# Fitting a nanobody to a charged PH domain surface

How do you grip a surface crowded with long, flexible, charged side chains? This site on the Dictyostelium discoideum PH domain-containing protein DDB_G0287875 lies mostly on strands, where arginines and lysines mingle with acidic and hydrophobic residues. All structures and outcomes here are computed, not measured in a laboratory.

Target sequence: SKGKSGWLLRKRPGRYDKLYSVSKADKYLRLYENEDTDNDPLYELSLENSIIELKQDLHLQLTLGNSERYIFTHESESEIVSWAQELQATMN

Starting nanobody: AVQLQASGGGFVQPGGSLRLSCAASGFTFQDYQMGWFRQAPGKEREFVSDLDVSGQEIDYADSVKGRFTISRDNSKNTVYLQMNSLRAEDTATYYCARYEWRDDAFDIWGQGTQVTVSS

Predicted structure:
Amino acid sequence: SKGKSGWLLRKRPGRYDKLYSVSKADKYLRLYENEDTDNDPLYELSLENSIIELKQDLHLQLTLGNSERYIFTHESESEIVSWAQELQATMN
Amino acid sequence: AVQLQASGGGFVQPGGSLRLSCAASGFTFQDYQMGWFRQAPGKEREFVSDLDVSGQEIDYADSVKGRFTISRDNSKNTVYLQMNSLRAEDTATYYCARYEWRDDAFDIWGQGTQVTVSS
């Protein structure tokens, strides 16, 4: 996988948080407040032993090895599909 | 059976502190965002605080910001609410609840624990 960067919407009660998301070959999904990735990410999510599921309503469910579950989506159908494919490829 | 059991309430003077606990059973606690709500007699239930699965993303109602702290311990299937600088208007039954993202709603509720702040 060559990696992927872009905005994702993270589901919270009654809202979505927009996070700049970066996936690289090191098998982490890093979530930043903005595109300035020189800053520390708000989240570093280890993809090791994780499960990635694209649900019928185009929400991407990421379940980490420690069982924490994160829900993402995007305004663009093709973009969320592309994220699902990238994250699955990174884990392979 | 899915259950949430809130505890830790009591009587306290204004300016005092209490720590509420909410023990979860019957579901995979770490998968769910959790929240605290409260209801005073004759009033509607109101939002107090919620936090995400990691415990890092937290919201508070304006009325409790700076005084209340929500946290969770996934190893103990428990969410907490530390209440400092308590006021008479904090008097209420406090409920913990589980958030279900598919419904965008809190779907499972605890029985509640009474907090009474009185001089």

Each round mutates the baseline, the best design so far. Numbering is sequential along each chain, not by an antibody scheme, and CDR1 to CDR3 are the nanobody's binding loops.

## Round 1

In CDR2, glutamine 56 packs against target Tyr43. If glutamine 56 to valine were the only mutation, would binding stay the same?

Result: No, it is predicted to fall sharply, so the baseline stands. No reliable pose emerges. Short, branched valine may lack the reach needed here.

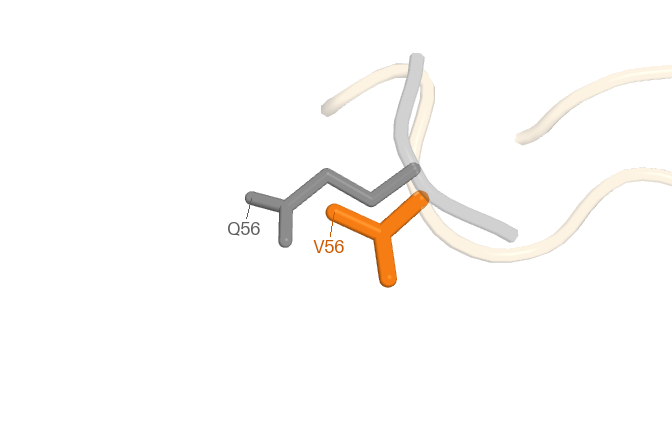
Glutamine 56 to valine, with the old binder laid onto the new pose; old side chains are gray, new ones orange and target residues, wherever drawn, blue. Only one of the repeated predictions is pictured each time, with dashes for its possible hydrogen bonds; some don't hold up in repeat predictions, and the text doesn't count them.

## Round 2

Leucine 51 in CDR2 only grazes target Arg12. Could you say whether leucine 51 to isoleucine is favourable?

Result: Yes, it is predicted to be highly favourable, and it joins the baseline. Isoleucine also just brushes Arg12, so the contacts do not explain the gain.

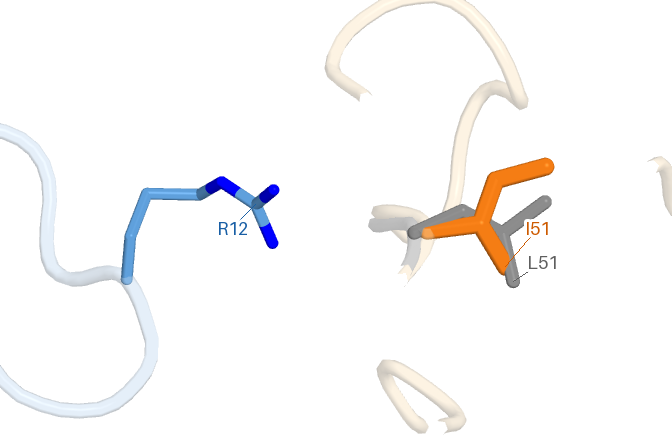
Leucine 51 to isoleucine, with target Arg12.

## Round 3

Tryptophan 101 in CDR3 rests against target Lys55, His59 and Ile71. Gain, loss or no change from tryptophan 101 to phenylalanine?

Result: A large predicted loss, and tryptophan stays. The binder's placement becomes uncertain, perhaps because the smaller ring cannot span this patch.

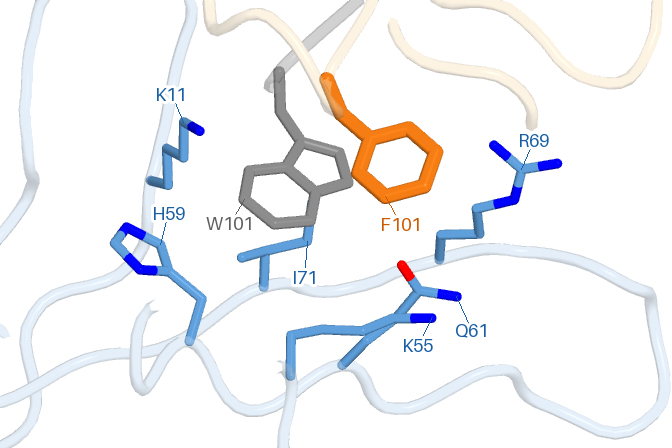
Tryptophan 101 to phenylalanine, with target residues including Lys55, His59 and Ile71.

## Round 4

Glutamine 33 in CDR1 hydrogen-bonds to target Arg12 and the backbone of target Lys11. What is your verdict on glutamine 33 to lysine: tighter, looser or the same?

Result: Much looser, as modelled, so the baseline holds. No convincing complex forms. Lysine cannot accept hydrogen bonds, and its charge probably conflicts with these basic neighbours.

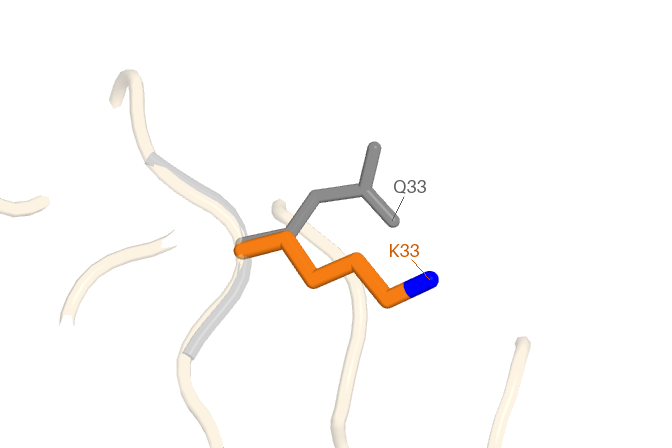
Glutamine 33 to lysine, with the old binder overlaid on the new pose.

## Round 5

Arginine 102 in CDR3 sits near two like charges, target Lys55 and Arg69. How would you describe the impact of arginine 102 to lysine?

Result: Strongly negative, by prediction, and arginine is kept. The variant has no dependable pose. Both side chains are positive, and the contacts leave the preference unexplained.

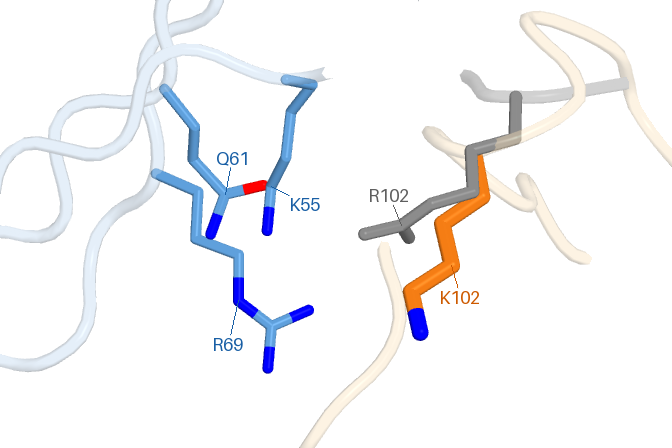
Arginine 102 to lysine, with target Lys55, Gln61 and Arg69.

## Round 6

Glutamine 30 in CDR1 touches target Ser67 and hydrogen-bonds to the target's Asn66 backbone. Glutamine 56 in CDR2 does likewise with target Tyr43 and the Leu42 backbone. Do glutamine 30 to serine and glutamine 56 to arginine together improve affinity?

Result: Yes, predicted affinity is better, and both enter the baseline. Ser30 keeps the Ser67 contact but loses the Asn66 bond, while Arg56 preserves both interactions. Given valine's showing, position 56 seems to suit long polar side chains, though neither mutation can be credited alone.

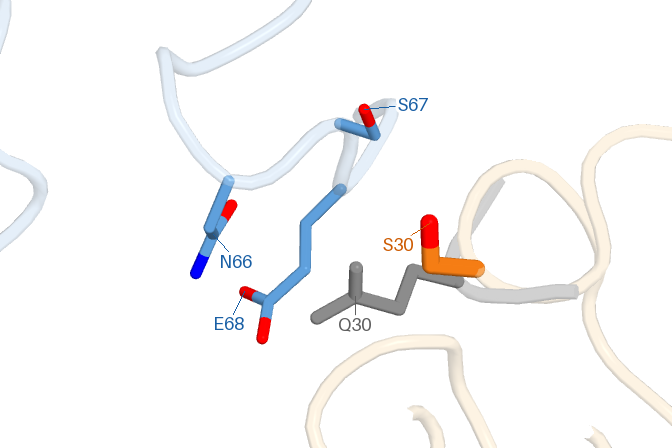
Glutamine 30 to serine, with target Asn66, Ser67 and Glu68.

## Round 7

Glutamate 57 in CDR2 makes a backbone hydrogen bond with target Arg12, leans on target Tyr43 and lies near the target's like-charged Asp17. With glutamate 57 to lysine as the only difference, would binding hold steady?

Result: No, it is expected to drop steeply, leaving the baseline unchanged. The binder cannot be placed reliably. Repulsion from the target's nearby arginines may outweigh any attraction to Asp17.

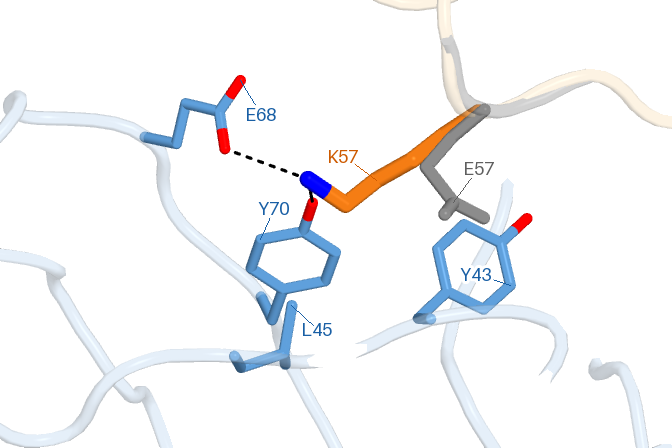
Glutamate 57 to lysine, old binder overlaid on the new pose, with target Tyr43, Leu45, Glu68 and Tyr70.

## Round 8

Serine 54 in CDR2 lightly brushes target Tyr43, Glu68 and Tyr70. Would you call serine 54 to threonine a favourable mutation?

Result: No, it is computed to be very unfavourable, so serine remains. No trustworthy pose appears. The extra methyl group might crowd the loop, but such faint contacts cannot settle the cause.

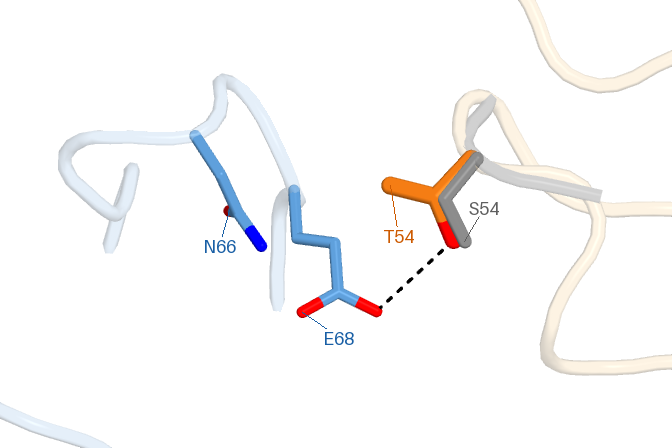
Serine 54 to threonine, old binder overlaid on the new pose, with target Asn66 and Glu68.

## Round 9

Aspartate 31 in CDR1 lies against target Arg69 in a salt bridge, while the binder's glutamate 57 still sits by target Arg12, Asp17 and Tyr43. Gain, loss or no change from aspartate 31 to tryptophan plus glutamate 57 to aspartate?

Result: A predicted gain, and both are carried forward. Trp31 gives up the salt bridge but still packs against Arg69. Binder Asp57 leaves Tyr43, stays near Asp17 and keeps its backbone bond, adding packing and a salt bridge with Arg12. An aromatic face can suit arginine, and the shorter acid may position its charge better; either could contribute.

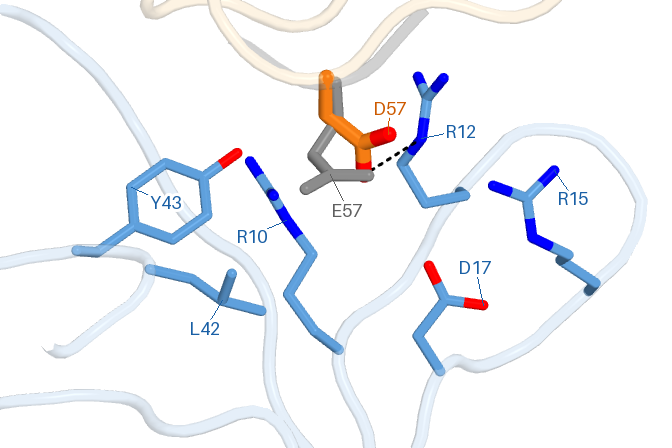
Glutamate 57 to aspartate, with target residues including Arg12, Asp17 and Tyr43.

## Round 10

The binder's glutamine 33 still bonds to the target's Lys11 backbone and Arg12. Is binding tighter, looser or the same after glutamine 33 to serine?

Result: Far looser in the prediction, so glutamine stays. The pose is uncertain, and serine is probably too short to reach both partners. Alongside lysine, this suggests that both length and the amide matter.

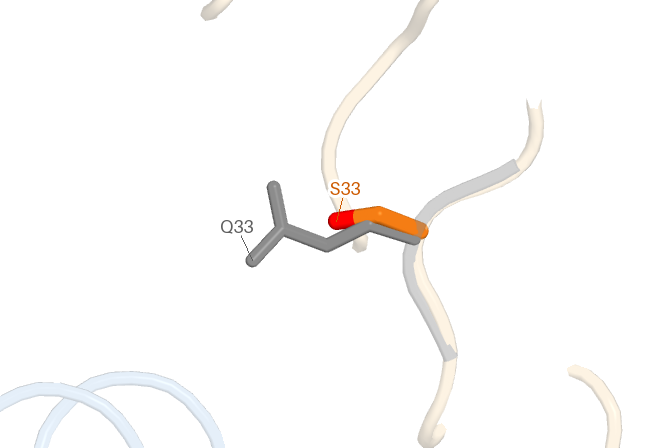
Glutamine 33 to serine, with the old binder overlaid on the new pose.

## Round 11

Tryptophan 31 in CDR1 contacts target Arg69, and tyrosine 99 in CDR3 lies against target Arg12 and Pro13. What is the impact of tryptophan 31 to glutamate with tyrosine 99 to valine?

Result: The modelled impact is severely negative, and neither is kept. No credible pose is found. Losing two aromatic surfaces may cost packing, but this round cannot apportion the loss.

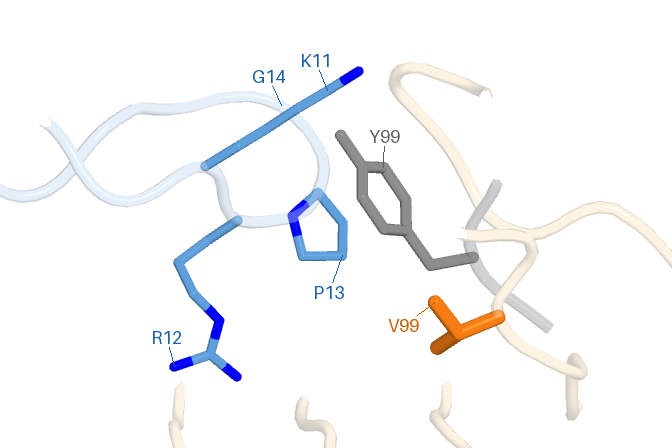
Tyrosine 99 to valine, with target Lys11, Arg12, Pro13 and Gly14.

## Round 12

Serine 30 in CDR1 touches target Ser67 and now hydrogen-bonds to its backbone. Does serine 30 to leucine give better affinity than the baseline?

Result: No, predicted affinity is much poorer, and serine is retained. The binder finds no clear placement. Since glutamine also fits here, lost hydrogen bonding or leucine's branching is a likelier cause than size alone.

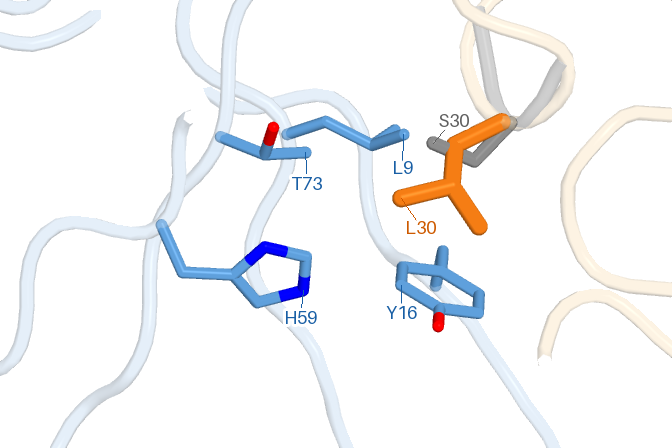
Serine 30 to leucine, old binder overlaid on the new pose, with target Leu9, Tyr16, His59 and Thr73.

## Round 13

Aspartate 52 in CDR2 nestles against target Arg10 and Arg12, forming a salt bridge with Arg10 and a hydrogen bond with target Tyr43. Is aspartate 52 to asparagine favourable?

Result: No, the prediction is strongly unfavourable, and the baseline stands. The complex cannot be modelled reliably. Asparagine has nearly the same shape, which points to the missing charge.

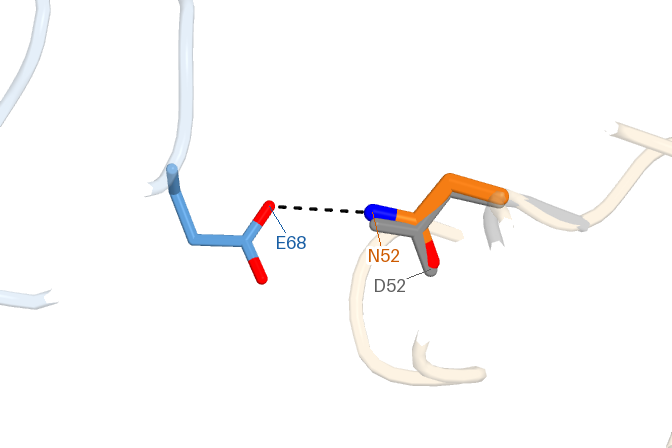
Aspartate 52 to asparagine, old binder overlaid on the new pose, with target Glu68.

## Round 14

In the baseline, tyrosine 99 of CDR3 still rests on target Arg12 and Pro13. Gain, loss or no change from tyrosine 99 to valine alone?

Result: A large computed loss, so tyrosine stays. No firm pose emerges, probably because valine cannot replace the ring's broad surface. This mutation could account for round 11 by itself, leaving the effect of binder Glu31 unknown.

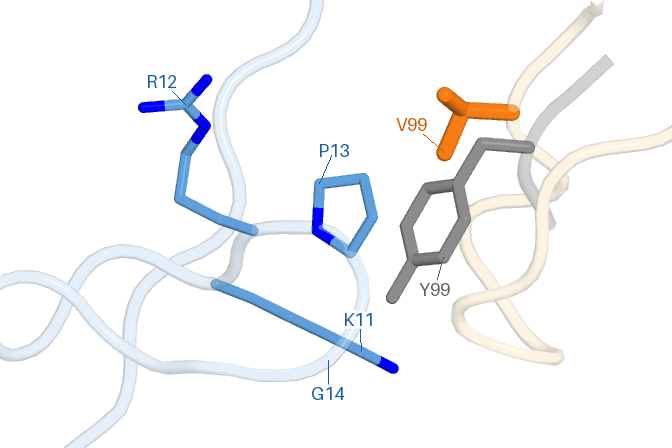
Tyrosine 99 to valine, beside target Lys11, Arg12, Pro13 and Gly14.

## What this target wants

The best design comes from round 9 and is predicted to bind far better than the start. It carries Ser30, Trp31, Ile51, Arg56 and Asp57.

Final nanobody: AVQLQASGGGFVQPGGSLRLSCAASGFTFSWYQMGWFRQAPGKEREFVSDIDVSGRDIDYADSVKGRFTISRDNSKNTVYLQMNSLRAEDTATYYCARYEWRDDAFDIWGQGTQVTVSS

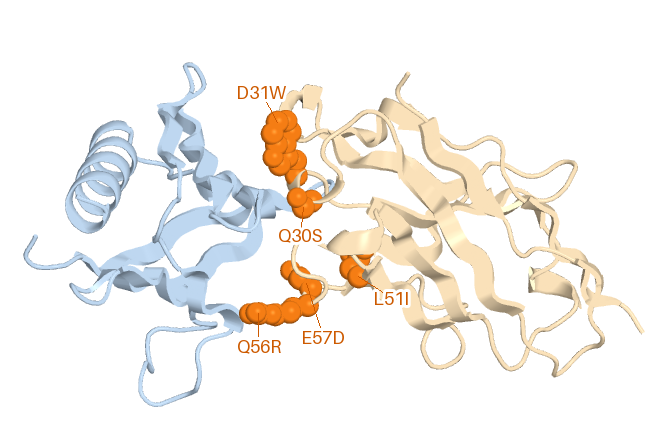
The final complex, with the target pale blue, the binder pale orange and side chains that differ from the start as orange spheres.

The predictions favor acids facing the target's basic stretch from Arg10 to Arg15. Binder Asp50, Asp52, Asp57, Asp59 and Asp104 all form salt bridges there, although only positions 52 and 57 are tested. They also favor binder Gln33 for hydrogen bonding, and broad rings for packing: Tyr99 on target Arg12 and Pro13, and Trp101 on target His59 and Ile71.

Elsewhere on the binder, the preference is for a polar residue at 30, a long polar one at 56, and possibly tryptophan at 31. Ile51, Ser54 and Arg102 are favored for reasons the contacts do not reveal.

The predictions argue against lysine at binder positions 33 and 57, shortening 33, neutralizing 52, leucine at 30, valine at 56, and shrinking the aromatics at 99 and 101. Even a conservative swap with little target contact should not be assumed harmless.